# Redesigning a nanobody against methylated-DNA--protein-cysteine methyltransferase

The target is methylated-DNA--protein-cysteine methyltransferase from unclassified candidate division Zixibacteria.

Target sequence: MKKIYYTAMDTELGKIYLAGSDKGLKKLALHSREWHKFVEKVGKENRAKLVLEEGQLKNILKKLKNYLAGEKVEFKEKLDWEGFTPFQKKVWAQMLKIPYGQTRNYKWLAEKIKIKSPRAVGQACGSNPLPIVVPCHRVIASDGSLGGFGGGLGLKAKLLNLEGK

Starting nanobody, numbered sequentially along the chain: QVQLVESGGGLVQAGGSLRLSCAASGATLSGYIVTWFRQAPGKEREFVAAVNLRSGSTTYLPSVKGRFTISRDNAKNTVYLQMSSLKPEDTAVYYCGGTRLPSGPTGTIKAYWGQGTQVTVSS

Folding the sequences together gives this model.
Amino acid sequence: MKKIYYTAMDTELGKIYLAGSDKGLKKLALHSREWHKFVEKVGKENRAKLVLEEGQLKNILKKLKNYLAGEKVEFKEKLDWEGFTPFQKKVWAQMLKIPYGQTRNYKWLAEKIKIKSPRAVGQACGSNPLPIVVPCHRVIASDGSLGGFGGGLGLKAKLLNLEGK
Amino acid sequence: QVQLVESGGGLVQAGGSLRLSCAASGATLSGYIVTWFRQAPGKEREFVAAVNLRSGSTTYLPSVKGRFTISRDNAKNTVYLQMSSLKPEDTAVYYCGGTRLPSGPTGTIKAYWGQGTQVTVSS
């Protein structure tokens, strides 16, 4: 039986849901419907159980609160990417290298991981289970527009504004 | 030096309208995302609306969608927030923020905020 610890926190972004396992952070949901989909997915895994337990998540919650208050925070927590493809993990690992307050475009990201498809990279960015912590909001389209973001473009604009000088 | 100045706030009765302005100096806004936030006393700052002035796309807080409209006047280097059907819960200081995103493969985010304008909606 695999235990997945979860909690929620009210923030200026709305209620944020966070889940982790003994291997690390597993999900950050910025909306209740994303959280519901995650809960449903865990429920279909016969060997997994969600447990309400804030204790193991206290440090990341504090970091998230400080980040949303405008502090420069580096998220160095262990991440549990079990069940995701090697391609997704490669994209997300490269995204983790994008510094606070900076952006990269999808073409740059594709070139860094040595593939020729910025579109495939964009799809992997959109499937990011840990927004903010894995900074998909820092990846923008080559024309300078926002591109996509799972939490909505208003939220992406807010995160970018927060990180601006 | 880029500066943003909000104006157009004031006291209005419920059901009324106001138009807020966010005027920029020191740079043209054409490459910016302009975002309106609001903050009521004792509450957290809340996203209200944004426009990407490069793409033209807009996004609104669900509770204001249909009542508030964000628009621009490029000649005046100004973004507007037209607020209609105002409710007492819309009472807040409204801030505009400007975020410049680089168009190249890498870049630094630059963001600017104004000082805010008070909107008070009486019941």

Every structure and binding change here is a computational prediction, unconfirmed by measurement.

## Round 1: I109D + Y112R

In the binder's CDR3 loop, Ile109 hydrogen-bonds to target Gly101 through the backbone and rests against Gln102, Thr103, Leu160 and Gly164. Binder Tyr112 grazes target Asn161.

Once I109D + Y112R is in the sequence, predicted affinity is far lower, and the starting design remains the incumbent. No reliable complex emerges. Burying a charge beside target Leu160 is a plausible cause, though the arginine may contribute.

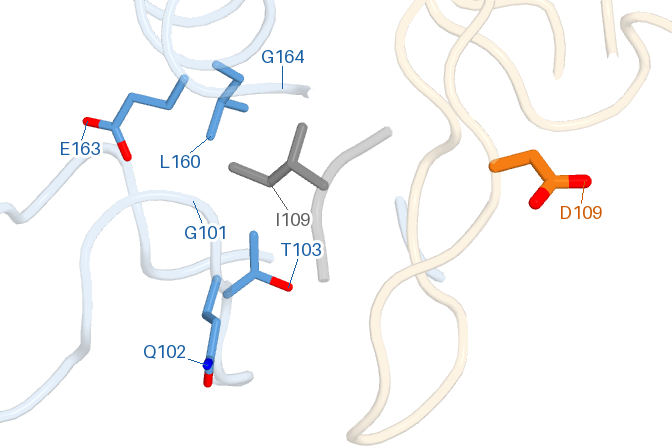
I109D laid onto the earlier pose near target Gly101 and Leu160, with the old side chain gray, the new one orange and target residues blue. In every panel, a dashed line is a polar contact in that particular model; the text counts only contacts that most of the models share.

## Round 2: G98S + L101V + G107I + A111G

All four substitutions fall in CDR3. Gly98 brushes target Asn161, Leu101 meets target Ile140, Leu146 and Leu160, Gly107 shares a backbone hydrogen bond with target Thr103, and Ala111 sits against target Asn161 and Gly164.

Versus the incumbent, this variant is predicted to bind far worse. It cannot be placed with confidence. Trimming two packing side chains while adding bulk at both glycines could spoil the fit in several ways.

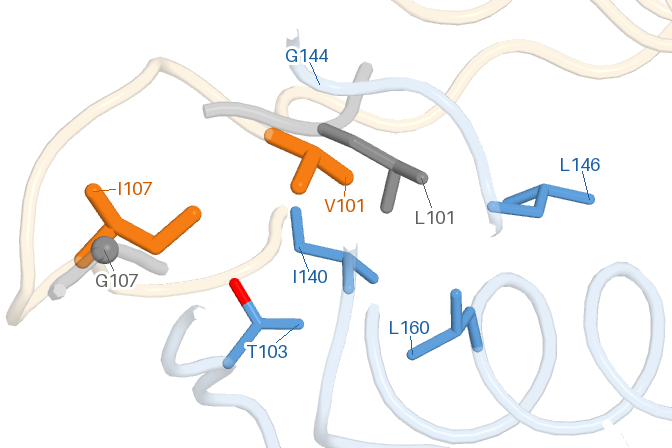
L101V and G107I, with target Thr103, Ile140, Leu146 and Leu160.

## Round 3: G104L

Gly104, in the middle of CDR3, only skims target Asn105.

Swapping in G104L is expected to leave a far weaker binder, with no dependable bound structure. Since the glycine makes so little contact, the likely issue is loop shape: glycine allows backbone angles that leucine resists.

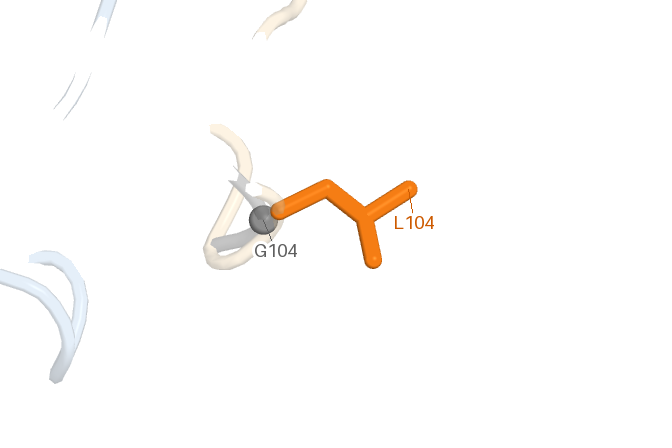
G104L, with no target residue close enough to draw.

## Round 4: I33L

Ile33 in CDR1 leans on target Leu146. Leucine keeps its size and hydrophobicity but branches farther from the backbone.

The I33L variant's engagement with the target is predicted to intensify, making it the incumbent. Leu33 keeps target Leu146 and also reaches Ala157, suggesting a better fit to this nonpolar patch. In CDR2, Asn52 gains a hydrogen bond to the backbone of target Gly144, while Arg54 loses its bond to target Asp143.

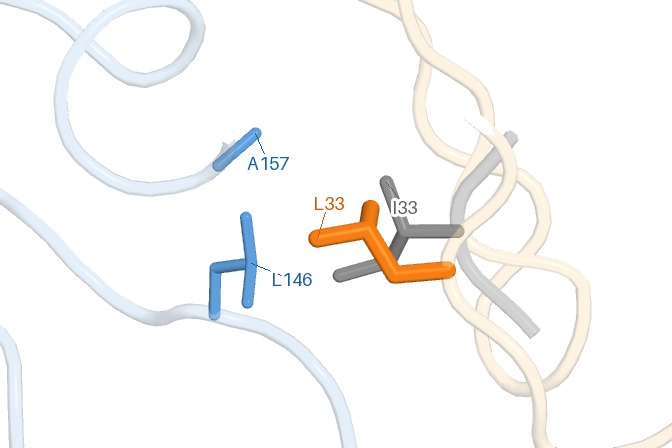
I33L beside target Leu146 and Ala157.

## Round 5: G107S

Binder Gly107 pairs its backbone with that of target Thr103, and serine adds a small polar side chain.

With G107S, the design is predicted to be a poorer binder than the incumbent. The backbone bond survives and binder Pro102 gains contact with target Ile140, but binder Trp113 loses its packing against target Asn161. Even a small side chain here may shift how the loop sits.

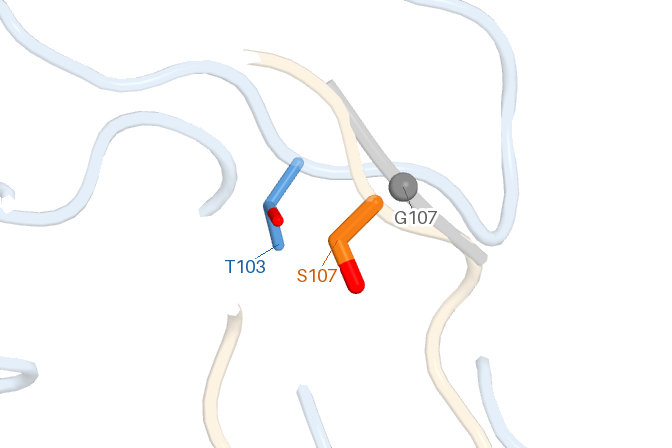
G107S beside target Thr103.

## Round 6: T59L + G98N + G107T + K110F

Thr59 in CDR2 touches target Leu153. In CDR3, Gly107 bonds to target Thr103, while Gly98 and Lys110 lightly contact target Asn161 and Gly164, respectively.

Once these substitutions are in, computed affinity is far lower, and no convincing complex forms. Threonine at binder position 107 is a suspect, given the cost of serine there, but the other changes cannot be cleared.

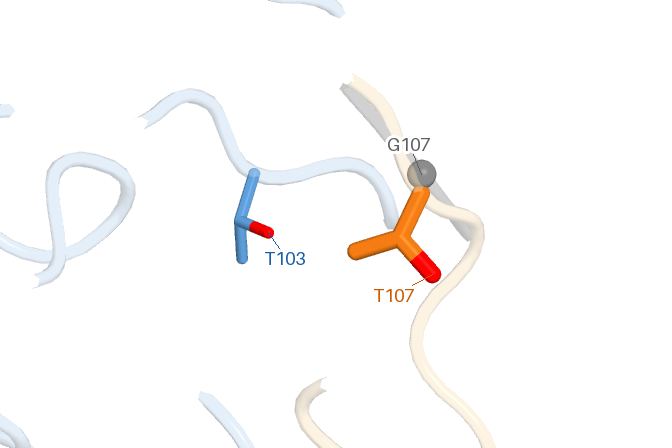
G107T beside target Thr103.

## Round 7: L53W + P105E

Leu53 in CDR2 has no lasting target contact. Pro105 in CDR3 lies against target Trp108 and makes a backbone hydrogen bond with target Asn105.

Versus the incumbent, L53W + P105E is predicted to bind about equally well, and it is not kept. Binder Trp53 finds no steady partner. Binder Glu105 preserves both of proline's interactions but approaches target Glu111. That repulsion may offset small gains, such as a hydrogen bond from binder Gly104 to target Asn105.

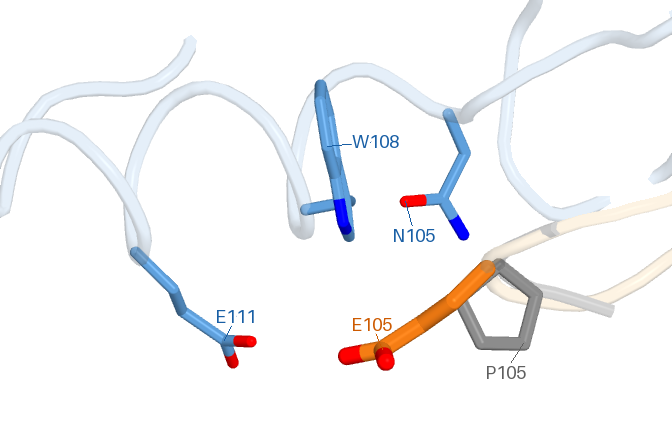
P105E with target Asn105, Trp108 and Glu111.

## Round 8: G98S + P102Q + P105I + G107V

In CDR3, Gly98 grazes target Asn161, and Pro102 grazes target Thr103 and Ile140. Binder Pro105 and Gly107 supply backbone bonds to target Asn105 and Thr103.

Swapping in this set is expected to weaken binding greatly, leaving no trustworthy placement. Losing two prolines could loosen the loop, and valine again puts a side chain at position 107.

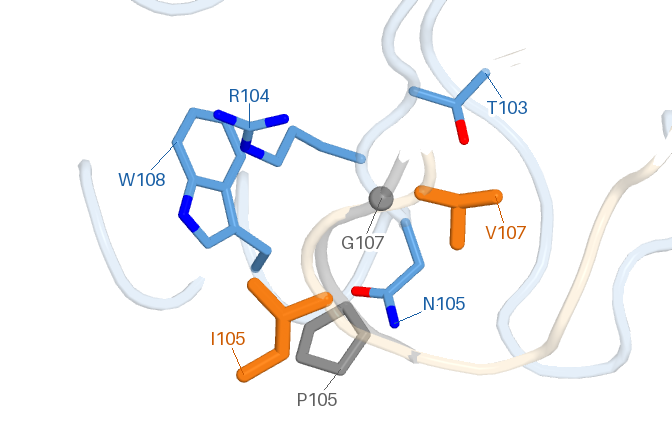
P105I and G107V, with target Thr103, Arg104, Asn105 and Trp108.

## Round 9: S55Y + I109M

Ser55 in CDR2 scarcely reaches target Ser145, whereas binder Ile109 nestles between the target's Gly101–Thr103 stretch, Leu160 and Gly164.

This variant's modelled engagement fades sharply, and its position on the target is uncertain. Methionine is hydrophobic but longer than isoleucine and unbranched, so it may fit poorly. The bulky tyrosine could also be responsible.

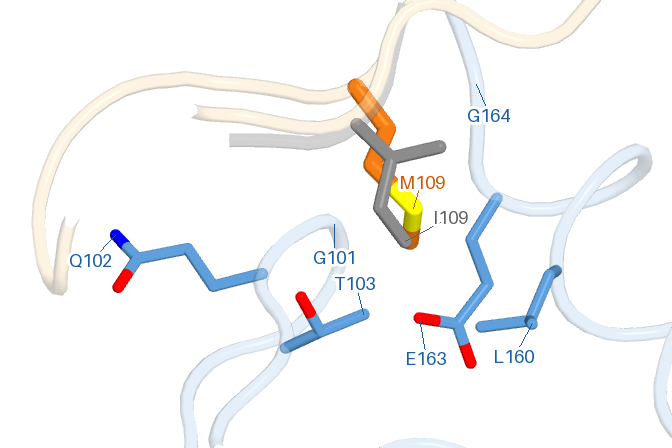
I109M among target Gly101, Thr103, Leu160 and Gly164.

## Round 10: T106Y

Thr106 in CDR3 rests against target Arg104. Tyrosine replaces its short, branched side chain with an aromatic ring.

T106Y gives a poorer predicted binder than the incumbent. The tyrosine keeps target Arg104 and adds both packing and a hydrogen bond with target Trp108, so the contacts do not explain the loss.

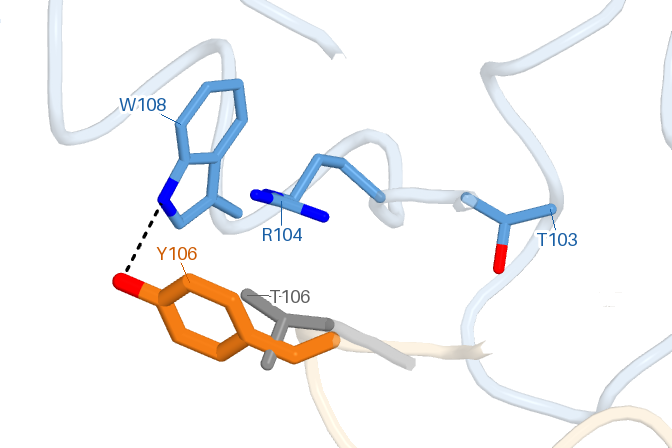
T106Y with target Thr103, Arg104 and Trp108.

## Round 11: L33D + R54Q + P102I + I109T

Binder Leu33 covers target Leu146 and Ala157, and binder Ile109 fills the site by target Leu160. Binder Arg54 touches target Gly144, while binder Pro102 skims target Thr103 and Ile140.

Once all four are in, predicted affinity is far lower, with no reliable bound arrangement. Making two hydrophobic contact residues polar, one of them charged, is a likely cause, although neither change is tested alone.

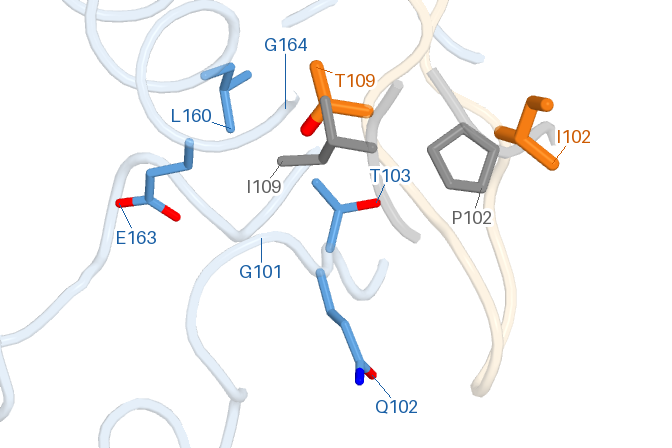
I109T and P102I, with target Gly101, Thr103 and Leu160.

## Round 12: L101F

In the incumbent, Leu101 of CDR3 presses against target Leu160.

Versus that design, L101F is computed to bind worse. Phenylalanine touches target Ile140 and Leu146 as well as Leu160, so lost contact is not the explanation. The larger, rigid ring may crowd this hydrophobic patch.

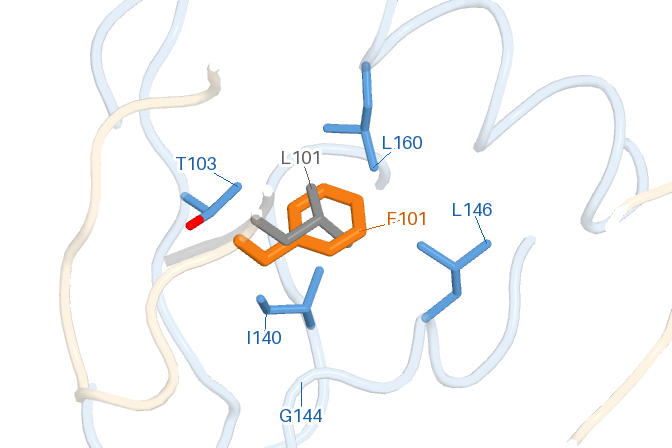
L101F with target Ile140, Leu146 and Leu160.

## Round 13: S103G

Ser103 in CDR3 makes only glancing contact with target Ser142.

Swapping in S103G is expected to leave an about equally good binder, so the incumbent stays. The glycine brushes target Asn105, Ser142 and Gly144, and binder Gly104 gains a hydrogen bond to target Asn105. The serine side chain appears to contribute little.

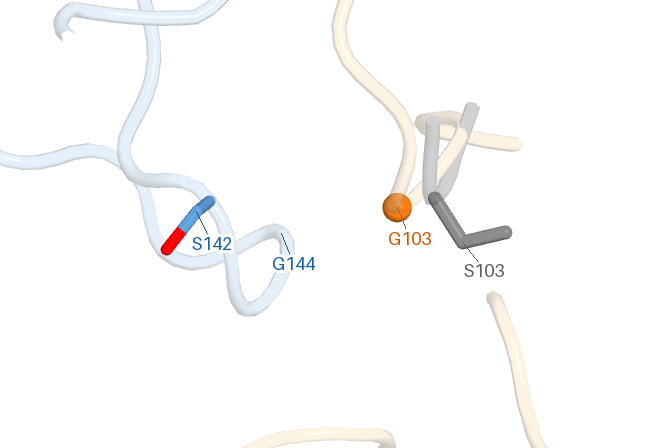
S103G near target Ser142 and Gly144.

## Round 14: S55D + P105G

Binder Ser55 just reaches target Ser145. Binder Pro105 lies on target Trp108 and bonds to the backbone of target Asn105.

The variant's engagement is predicted to intensify greatly, and it becomes the incumbent. Binder Gly105 gives up target Trp108, but its backbone now hydrogen-bonds with target Thr103, Arg104 and Asn105. Binder Gly104 and Thr106 also gain bonds to target Asn105.

Glycine restores the backbone NH that proline lacks, and its flexibility probably lets the loop settle along the target. Binder Asp55 still only grazes target Ser145, which points toward P105G, though the pair is never separated.

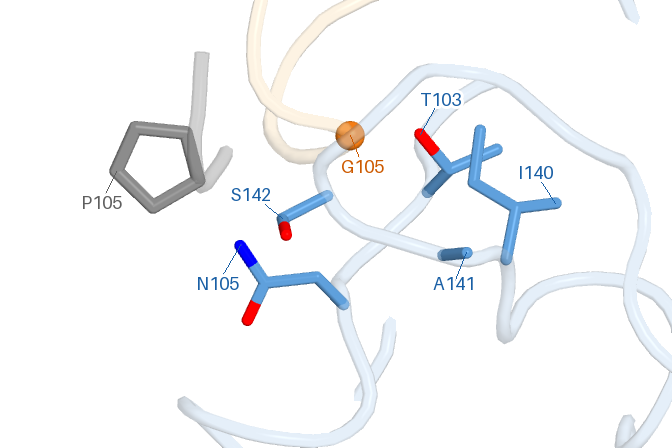
P105G near target Thr103 and Asn105, with the old binder laid onto the new pose.

## Round 15: D55V + T99L + T106I + I109V

Binder Asp55 skims target Ser145. In CDR3, Thr99 hydrogen-bonds to target Asn161, Thr106 touches target Arg104 and bonds to Asn105, and Ile109 occupies the site between target Gly101 and Leu160.

Together, these substitutions make a better predicted binder, and all four pass into the new incumbent. Val55 sits against target Asp143 and Ser145, Leu99 against target Leu160 and Asn161, and Ile106 against target Arg104, Asn105 and Trp108. Val109 retains only target Gly101, including the backbone bond.

The added nonpolar packing seems to outweigh the lost threonine hydrogen bonds and the contacts dropped by binder Arg54, Thr59 and Leu101. No single substitution can take the credit.

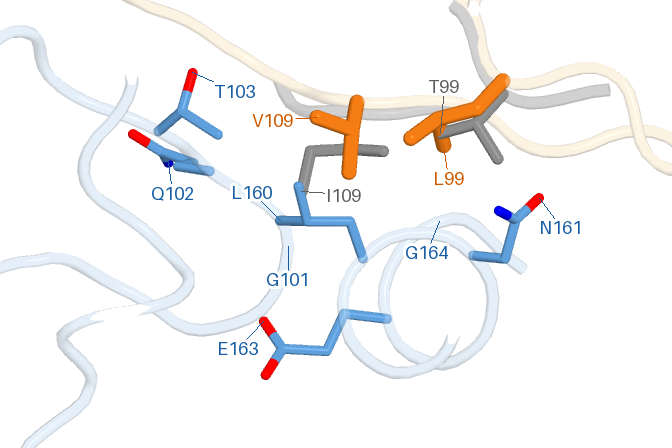
I109V and T99L, with target Gly101, Leu160 and Asn161.

## Round 16: N52Y + G104Y + G105T + T108H

Binder Asn52 hydrogen-bonds to target Gly144. In CDR3, Gly104 bonds to target Asn105, Gly105 bonds to target Thr103 and Arg104, and Thr108 brushes target Gly101 and Gln102.

Once these changes are in, modelled affinity is far lower. Tyr104 loses its hydrogen bond, and Thr105 reverts to proline's contacts with target Asn105 and Trp108. His108 meets target Gln102. Tyr52 bonds to target Asp143 instead, while binder Val55 loses its packing. The larger residues probably disturb both loops.

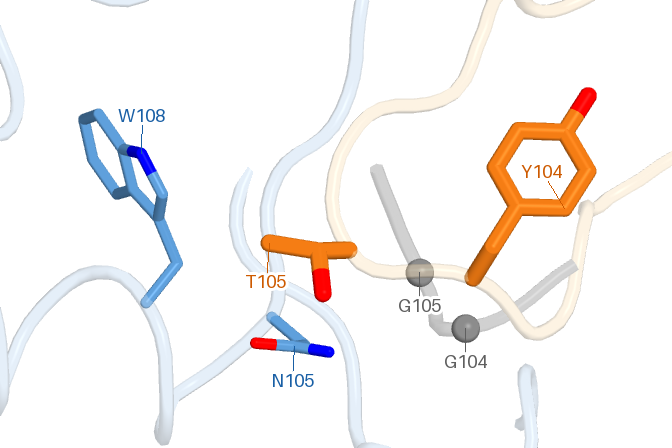
G105T and G104Y near target Asn105 and Trp108, with the old binder laid onto the new pose.

## Round 17: L33F + G97H + G107S + A111N

Binder Leu33 contacts target Leu146 and Ala157. In CDR3, Gly97 grazes target Asn161, Gly107 bonds to target Thr103, and Ala111 tucks against target Asn161 and Gly164, sharing a backbone bond with the latter.

Versus the incumbent, this variant is predicted to bind far worse and has no credible docked structure. Every substitution adds bulk, so crowding is plausible, and G107S was already unfavorable alone.

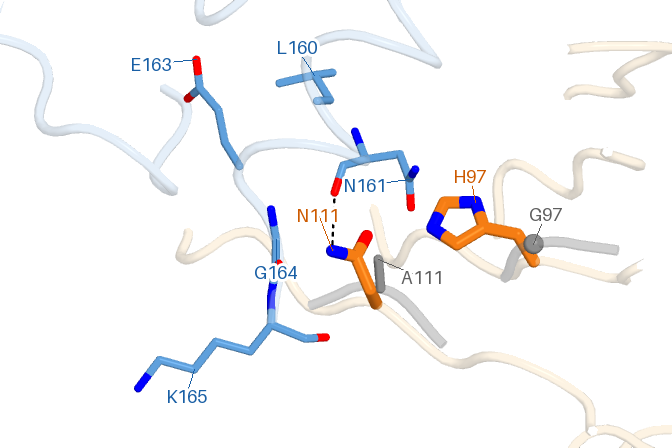
A111N and G97H, with target Leu160, Asn161 and Gly164.

## Round 18: V55S + P102G

Val55 in CDR2 rests on target Asp143 and Ser145, while Pro102 in CDR3 lightly touches target Thr103.

Swapping in V55S + P102G is expected to leave a weaker binder, so the incumbent stands. Ser55 keeps only target Asp143, and Gly102 has no steady contact. Despite some gains elsewhere, binder Gly105 loses its bond to target Arg104, and binder Leu33 and Ile106 lose target Ala157 and Trp108, respectively. Reduced CDR2 packing, a looser CDR3 or both could account for it.

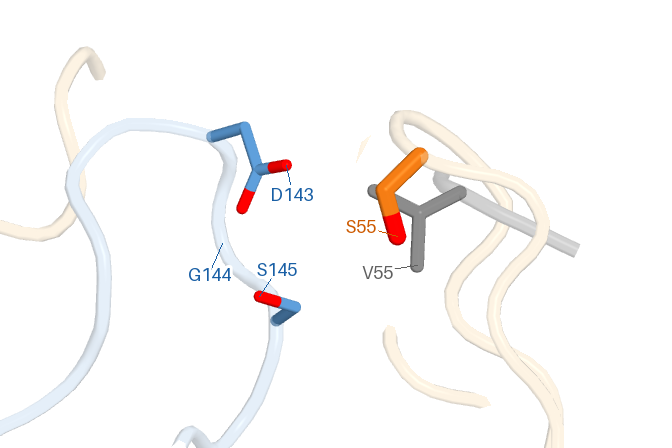
V55S with target Asp143, Gly144 and Ser145.

## The final design

The best design is the one from round 15. It carries I33L + S55V + T99L + P105G + T106I + I109V relative to the start and is predicted to bind far better, with a confidently modelled interface.

Final sequence: QVQLVESGGGLVQAGGSLRLSCAASGATLSGYLVTWFRQAPGKEREFVAAVNLRVGSTTYLPSVKGRFTISRDNAKNTVYLQMSSLKPEDTAVYYCGGLRLPSGGIGTVKAYWGQGTQVTVSS

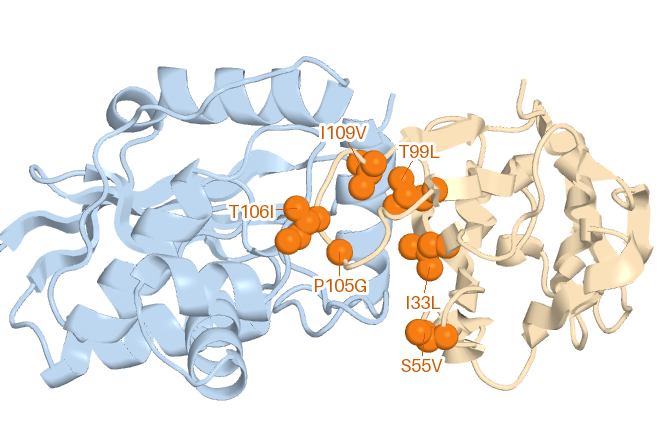
The whole final complex, with the target pale blue, the binder pale orange and side chains that differ from the start as orange spheres.

## What this target wants from a binder

The predictions favor a CDR3 whose backbone hydrogen-bonds along the target's Gly101–Asn105 loop. Glycine suits binder positions 104, 105 and 107. Single substitutions support this at 104 and 107, while the evidence at 105 comes from combinations.

They also favor moderately sized aliphatic side chains. Binder Leu33, on target Leu146 and Ala157, is the one improvement shown alone. Leu99 by target Leu160, Ile106 by target Arg104 and Trp108, Val55 by target Asp143 and Ser145, and Val109 by target Gly101 succeed as a group. Isoleucine also serves at 109.

Around these, the modelled interface uses binder Asn52 to bond to target Gly144 and the small Ala111 to fit against target Asn161 and Gly164. Framework residues Phe37, Phe47 and Trp113 cover target Lys158, Gly154 and Asn161.

The predictions disfavor replacing the binder's glycines at 104 or 107, and disfavor phenylalanine at 101 and tyrosine at 106 even though both add contacts. More tentatively, since they appear only in combinations, a charge at 33 and a polar or longer side chain at 109 are best avoided.